Side-chain replacements in a nanobody directed at an Indibacter alkaliphilus S9 peptidase

The site posed the problem of covering a mixed surface, where aliphatic side chains on strands and loops lay among polar residues and exposed backbone groups. Burying nonpolar groups is generally favorable, whereas polar groups stripped of water need new partners. The target was the prolyl oligopeptidase active site region of peptidase S9 from Indibacter alkaliphilus, and the sequence used may represent a single domain.

Target sequence: MDKLYTLSDPQIAPDGKSILVVVAKPDTLTNKFKSSIHQVDIATQSSQQLTFDRVSVSSPKWSPSGTQMAFIAADAEKKSQIFVLTMAGGEAKQITNSPTGVLVFSWRPDGKMIAFSQFDEVANKKK

Starting nanobody (VHH): EVQLVESGGGLVQAGGSLRLSCVASGIIVEHHLLAWYRQPPGNERDWVATIVGDILLYADSVKGRFTVSRDNAKNTLYLQMNSLEPEDTATYYCWDWLSNIWGQGTLVTVSS

Predicted starting complex, target first:
Amino acid sequence: MDKLYTLSDPQIAPDGKSILVVVAKPDTLTNKFKSSIHQVDIATQSSQQLTFDRVSVSSPKWSPSGTQMAFIAADAEKKSQIFVLTMAGGEAKQITNSPTGVLVFSWRPDGKMIAFSQFDEVANKKK
Amino acid sequence: EVQLVESGGGLVQAGGSLRLSCVASGIIVEHHLLAWYRQPPGNERDWVATIVGDILLYADSVKGRFTVSRDNAKNTLYLQMNSLEPEDTATYYCWDWLSNIWGQGTLVTVSS
């Protein structure tokens, strides 16, 4: 009852064996939701949390090879940026420095580049 | 408290159909990763199907015969089982990944 958790943004791995999900849970300190990204193995029921110590994360996307995950999270100035995490281990690395925040992104099919859009600085233009 | 209650099992002849239900409380099925598993007599529990968001996944042994779905208004998960074979005989369980809660199971017996 006190744990009103929800899942969103499921992303099936390229090999079909696991799913990324965003788990949102209440943060009793702020009375708002915090989110984290988890990987769930379909056949074995095992899972692991992939993001830690972040207020919110969103939009997980597998790299085409399945070896990396990109996601959106806030930087130190509270602007949305893209981070990339290697599934084999290691810390997620910030790869954008958008002054207005990242809106959406996609992996290039070869896995070597990410395309993204950001808010306009002055006018609310659609991007 | 999370609770999952399966129903709809029974005895059916090979080639027949059954629809299993899993009524949930304490979670909102629309926002959860839910799965069906089955345990044949004397064997380990095997994965059958998973539903999360718009993603539906099936074990190879049931593809084309079984369909997982949900009714969000009734907070209920379903498993439609068609073209049943004796090898489908098992106790069927629903499971919620986030809470790691299992239902009590419903027995399906498929006679030859």

Residues were numbered sequentially along each chain, without an antibody numbering scheme. All structures and binding outcomes were computed predictions, and none was tested by experiment.

In the starting model, binder Trp97 in CDR3 lay against target Leu7, Val21, Val23, His38, Val40 and Ser47, while binder Leu98 met target Tyr5 and Leu7. CDR1 hydrogen-bonded to the target backbone at Tyr5 and Leu7, CDR2 covered target Pro10, Ile12 and Ile19, and framework aromatics met target Ile42 and Gln45. Each trial modified the best design so far, called the parent sequence, and replacements were carried forward only where stated.

Trial 1. A first look at Ile28→Leu, Leu56→Thr and Ser99→Val suggested little change in predicted binding. None of these binder positions held a steady contact with the target before or after replacement, which probably explained the tolerance.

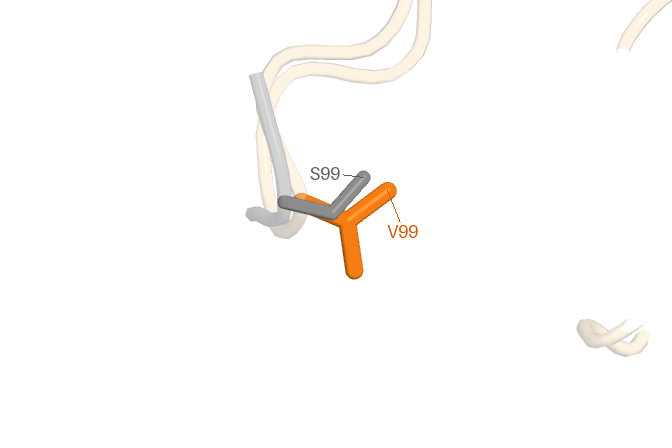
Ser99→Val, with the old side chain gray and the new one orange; target residues, blue in other close-ups, were too distant to be drawn. Dashes in these pictures mark polar contacts in a single prediction; the text goes by what most predictions agree on, which may be fewer bonds.

Trial 2. The Trp97→Ile variant was predicted to lose affinity for the target. The indole had spanned the target strands from Leu7 to Ser47 and hydrogen-bonded to the latter, whereas the variant could not be placed reliably. A smaller, branched side chain probably could not cover this broad patch.

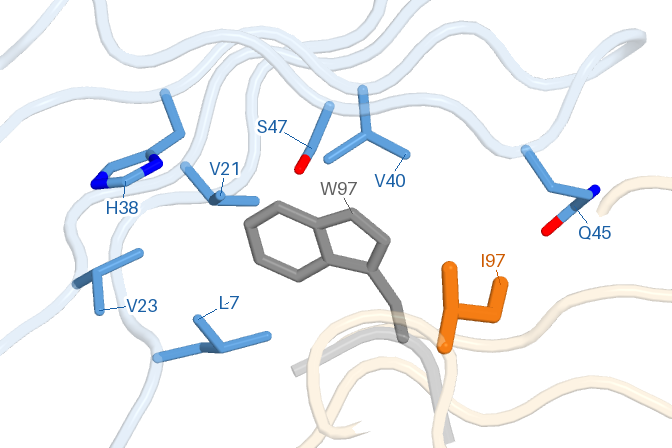
Trp97→Ile among target Leu7, Val21, Val23, His38, Val40 and Ser47.

Trial 3. The variant with His32→Gln, Gly53→Tyr and Leu98→Arg, set against the parent sequence, was modelled as a roughly equivalent binder. Binder residue 32 lost its hydrogen bond to the backbone of target Tyr5, but the new Tyr53 bonded to the backbone of target Leu7 and rested against Leu7 and Pro10. Binder Arg98 kept target Tyr5 and exchanged Leu7 contact for a hydrogen bond to the Asp2 backbone. Gains and losses may have cancelled.

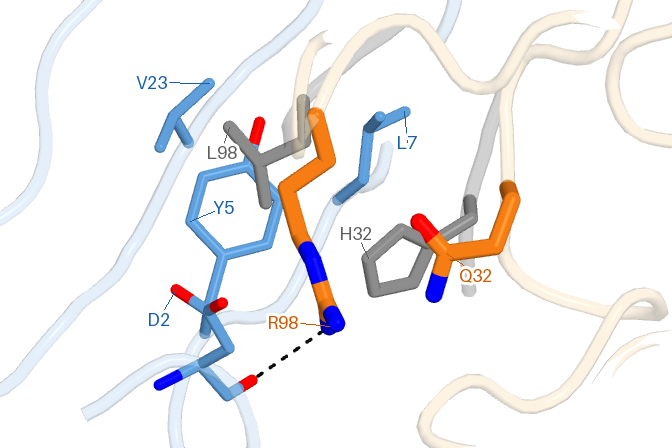
Leu98→Arg and His32→Gln near target Asp2, Tyr5, Leu7 and Val23.

Trial 4. For Trp97→Phe, the prediction was essentially no change from the parent sequence. The phenyl ring retained target Leu7, Val40 and Ser47 but gave up Val21, Val23, His38 and the hydrogen bond, while binder Leu98 picked up target Val23. Compared with isoleucine, this suggested that an aromatic face mattered more than the hydrogen bond.

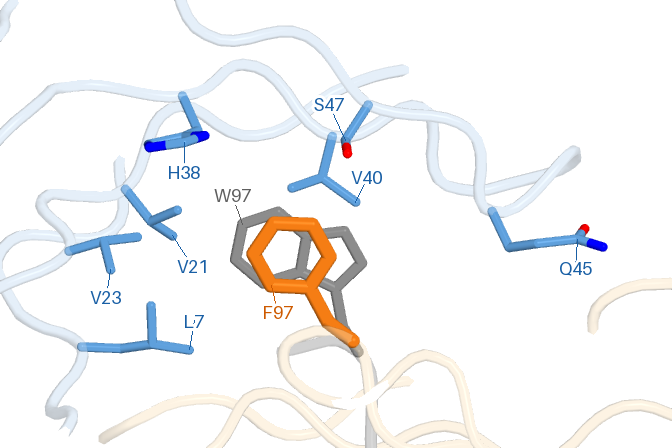
Trp97→Phe among target Leu7, Val21, Val23, His38, Val40 and Ser47.

Trial 5. When the binder underwent Ile55→Val, Leu57→Ser and Trp97→Pro, its complex was expected to form far less readily. No dependable binding geometry emerged. Binder Ile55 had touched target Pro10, Leu57 had covered target Ile12, Ile19 and Ile42, and Trp97 had lain across the strands. Every replacement removed nonpolar surface, so none could be blamed individually.

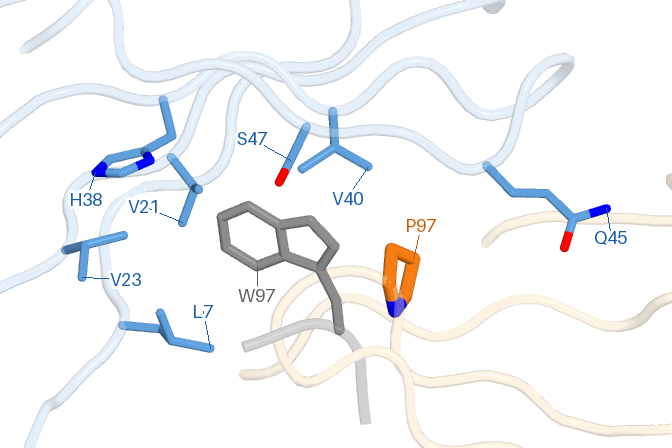
Trp97→Pro with target Leu7, Val21, Val23, His38, Val40 and Ser47.

Trial 6. On assessment, Leu98→Pro appeared to help predicted binding. Proline touched target Tyr5 and Leu7 as leucine had, and binder Tyr37 gained a hydrogen bond to target Gln45. Because proline restricts the backbone, it may have held CDR3 in a suitable shape beside binder Trp97. Pro98 entered the parent sequence.

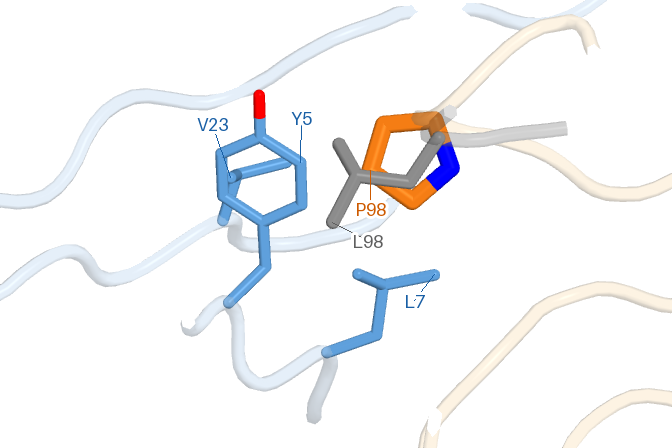
Leu98→Pro beside target Tyr5, Leu7 and Val23.

Trial 7. The variant with His32→Ile, Trp97→Asp and Pro98→Phe was predicted to lose much of its affinity. It had no reliable placement. In the parent sequence, binder His32 had only grazed target Tyr5 and Leu7, while Pro98 rested on them. Putting a carboxylate on the largely nonpolar patch beneath binder Trp97 was a plausible cause, although it was not isolated.

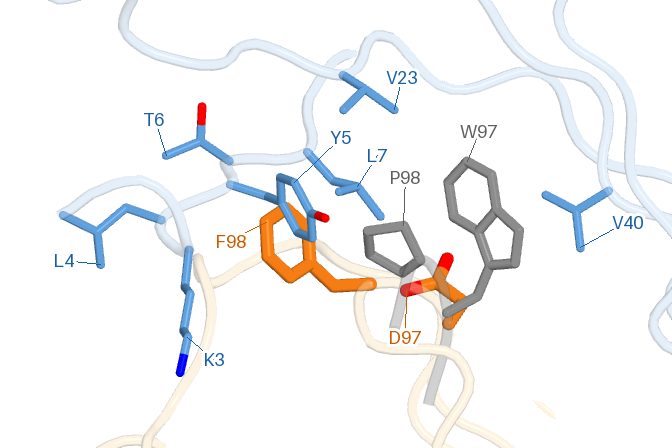
Trp97→Asp and Pro98→Phe, overlaid on the parent pose, near target Tyr5, Leu7, Val23 and Val40.

Trial 8. The Ile55→Leu variant, set against the parent sequence, was computed to be a stronger binder. Both isomers contacted target Pro10, so the contacts did not explain the gain. Moving the branch point away from the backbone may have eased the fit. Leu55 was carried forward.

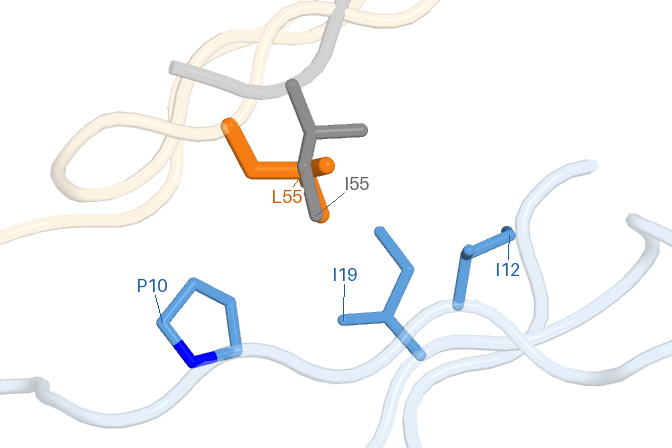
Ile55→Leu beside target Pro10, Ile12 and Ile19.

Trial 9. For Leu33→Arg, the prediction was a large regression from the parent sequence. Leucine had rested on target Val40, and the arginine variant found no convincing pose. A long, charged side chain was probably poorly accommodated against this aliphatic surface.

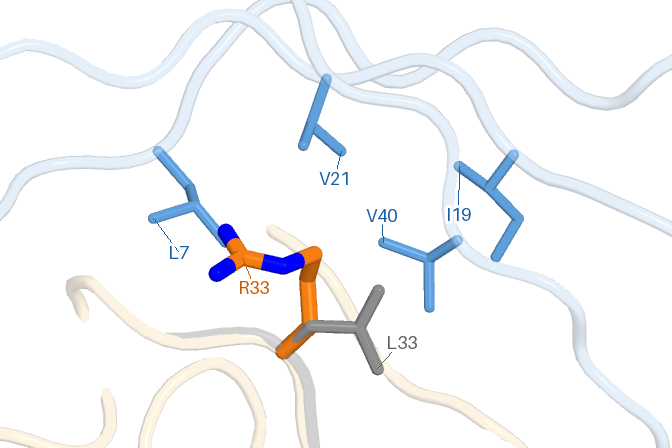
Leu33→Arg, overlaid on the parent pose, with target Leu7, Ile19, Val21 and Val40.

Trial 10. With Leu33→Val, Val52→Thr and Trp97→Tyr in the binder, the complex was expected to form much less readily. Binder residue 33 shifted from target Val40 to Leu7, and residue 52 lost target Leu7 while keeping Pro10. Binder Tyr97 touched target Leu7, Val40 and Ser47 and hydrogen-bonded to His38, but missed Val21 and Val23. This trial alone could not apportion the loss.

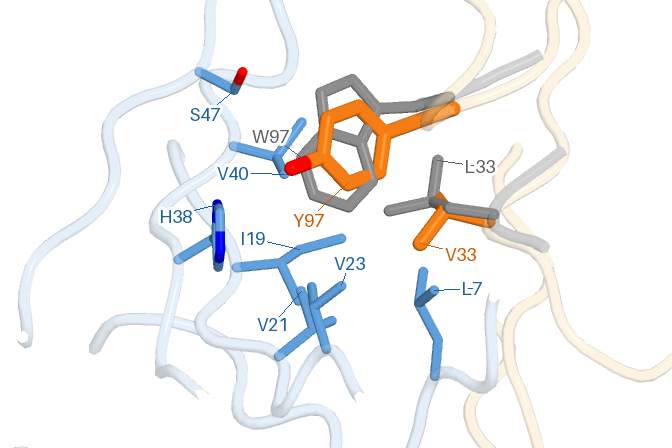
Trp97→Tyr and Leu33→Val with target Leu7, Ile19, His38, Val40 and Ser47.

Trial 11. Taken together, Ile28→Met, Leu33→Tyr and Leu57→Tyr seemed to help modelled binding. Binder Tyr33 kept target Val40 and added Ile19. Binder Tyr57 kept target Ile12, left Ile19, reached Gly16 and Ile42, and hydrogen-bonded to the Gly16 backbone. Elsewhere, binder Leu55 gained target Ile12 and Ile19, and binder Trp95 gained target Val40. Met28 made no steady contact, so the tyrosines were the likelier contributors, though neither was isolated here. All three replacements entered the parent sequence.

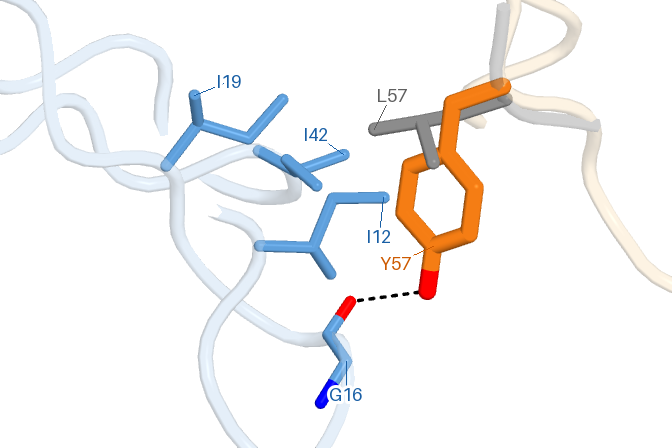
Leu57→Tyr beside target Ile12, Gly16, Ile19 and Ile42.

Trial 12. The His31→Asn variant was predicted to keep about the affinity of the parent sequence. Either side chain only brushed target Tyr5, Thr6 and Leu7, consistent with a peripheral position.

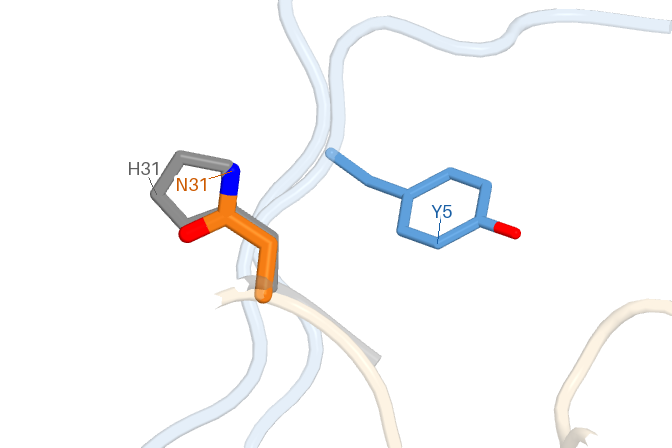
His31→Asn near target Tyr5.

Trial 13. The variant with Gly26→Gln, Tyr33→His and Thr50→Ile, compared with the parent sequence, was modelled as a far weaker binder. Its position on the target was uncertain. Binder Gly26 and Thr50 had only skimmed target Lys3 and Ile19, respectively, whereas Tyr33 had covered target Ile19 and Val40. The smaller, more polar imidazole was a reasonable suspect, but the other replacements could also have contributed.

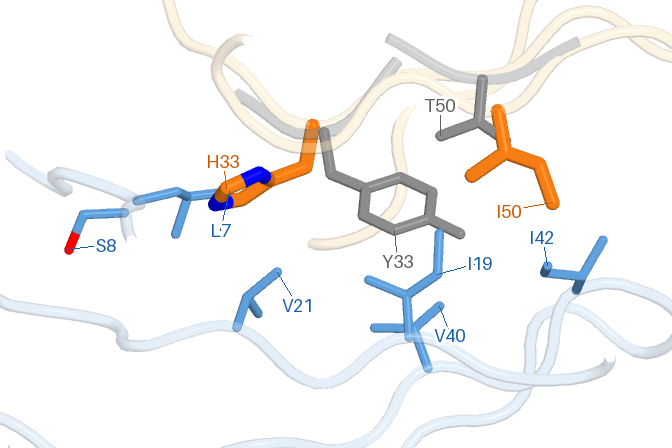
Tyr33→His and Thr50→Ile, overlaid on the parent pose, with target Leu7, Ile19, Val40 and Ile42.

Trial 14. For Tyr33→Val, the computed result was a large regression from the parent sequence. No trustworthy pose remained, and this time the loss was attributable to position 33 alone. Valine was probably too short to bridge target Ile19 and Val40, so nonpolar character without reach appeared insufficient.

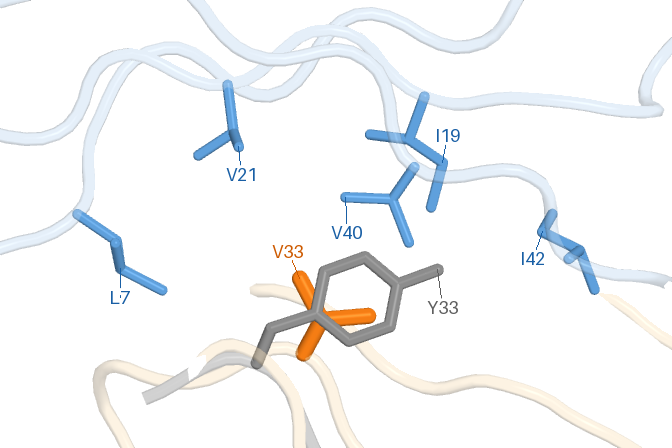
Tyr33→Val with target Leu7, Ile19, Val21, Val40 and Ile42.

Trial 15. When the binder underwent Trp97→Tyr, its complex was expected to form about as readily. Tyrosine lay against target Leu7, Val40 and Ser47 and hydrogen-bonded to His38 and Ser47, while binder Pro98 regained target Leu7. These contacts may have offset the loss of target Val21 and Val23. The result pointed toward Val33 or Thr52 as the liability in trial 10, although the parent sequence had since changed.

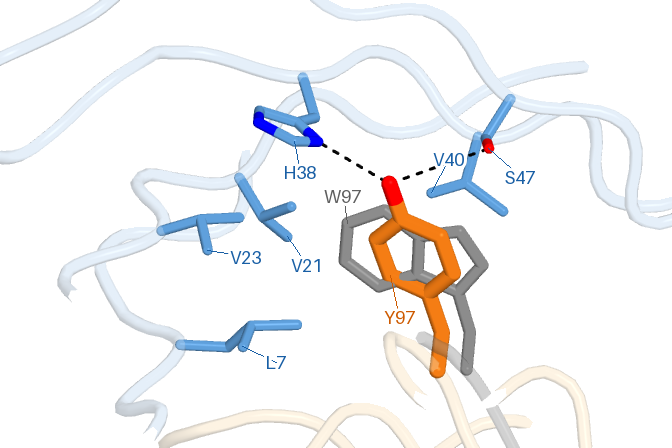
Trp97→Tyr among target Leu7, Val21, Val23, His38, Val40 and Ser47.

Trial 16. On assessment, Leu55→Asp appeared to hurt predicted binding severely. Aspartate retained target Pro10 but lost Ile12 and Ile19. Nearby, binder Tyr57 gained target Ile19 but lost Gly16, Ile42 and its backbone hydrogen bond. A charge beside the target isoleucines probably disturbed the wider fit of CDR2.

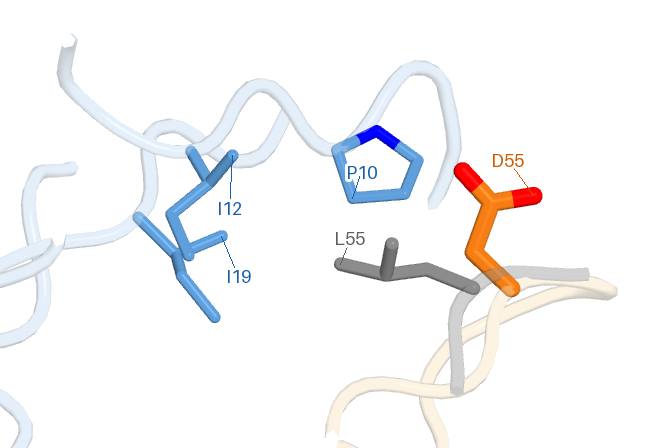
Leu55→Asp beside target Pro10, Ile12 and Ile19.

Trial 17. The Tyr57→Asn variant was predicted to lose affinity. Asparagine kept only target Ile12, giving up Gly16, Ile42 and the backbone hydrogen bond. Although an amide can donate such a bond, it presumably lacked the length and surface of the phenol.

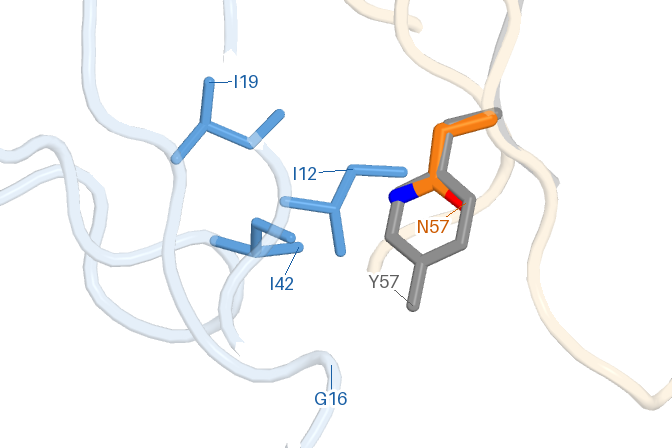
Tyr57→Asn beside target Ile12, Gly16, Ile19 and Ile42.

Trial 18. The variant with Tyr33→Trp, Tyr57→Phe and Pro98→Arg, set against the parent sequence, was computed to be a much weaker binder. It could not be positioned with confidence. Tryptophan may have crowded target Ile19 and Val40, phenylalanine lacked the hydroxyl for bonding to target Gly16, and arginine removed the proline constraint beside target Tyr5. These effects could not be separated.

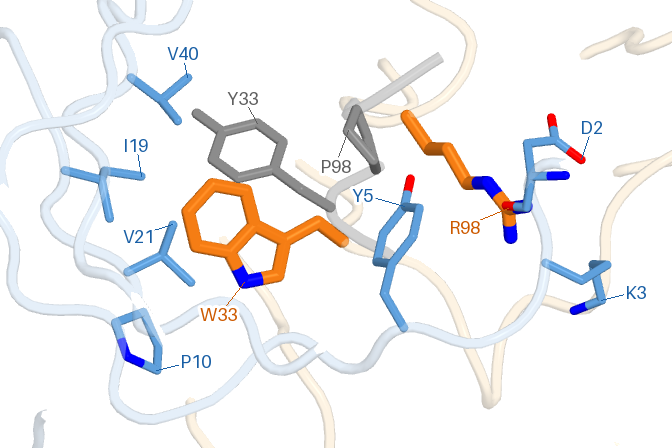
Tyr33→Trp and Pro98→Arg with target Asp2, Tyr5, Ile19, Val21 and Val40.

Trial 19. For Pro98→Met, the prediction was a steep decline from the parent sequence. Proline had rested only on target Tyr5, yet the variant had no reliable pose. That contact hardly explained so large a loss, which again suggested a role for proline in shaping the loop.

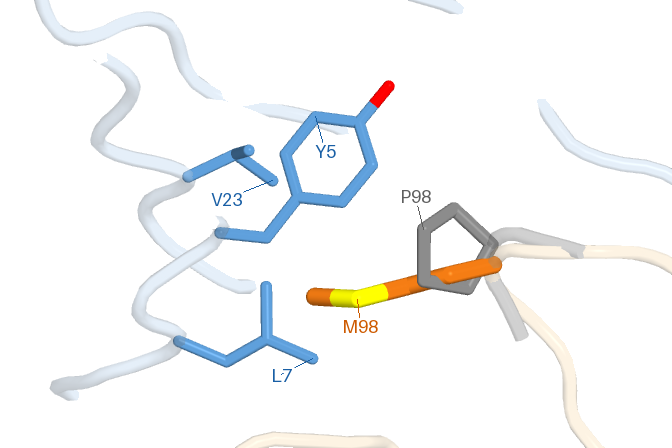
Pro98→Met, overlaid on the parent pose, near target Tyr5, Leu7 and Val23.

The best design overall arose in trial 11 and carried Ile28→Met, Leu33→Tyr, Ile55→Leu, Leu57→Tyr and Leu98→Pro. Its interface was modelled with confidence, and its predicted binding was far better than that of the starting nanobody.

Final sequence: EVQLVESGGGLVQAGGSLRLSCVASGIMVEHHYLAWYRQPPGNERDWVATIVGDLLYYADSVKGRFTVSRDNAKNTLYLQMNSLEPEDTATYYCWDWPSNIWGQGTLVTVSS

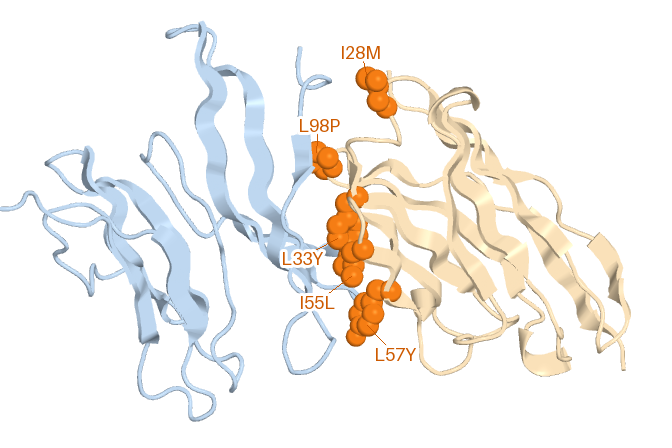
The final complex, with the target pale blue, the binder pale orange and side chains that differ from the start as orange spheres.

The predictions favored broad nonpolar coverage supplemented by hydrogen bonds. In CDR3, they favored an aromatic ring at binder position 97 over target Leu7, Val40 and Ser47, with tryptophan, phenylalanine and tyrosine all serving, followed by proline at 98. Binder position 33 was best filled by an uncharged side chain with enough reach, as in tyrosine spanning target Ile19 and Val40. In CDR2, they favored leucine at 55 against target Pro10, Ile12 and Ile19, and tyrosine at 57 reaching the target Gly16 backbone. Binder Tyr37, Trp47, Val52, Trp95 and Trp102 completed the interface but were never varied alone, while positions 28, 31, 56 and 99 tolerated the replacements tried. The predictions argued against arginine or valine at 33, aspartate at 55, a short polar side chain at 57, a nonaromatic residue at 97, and giving up proline at 98.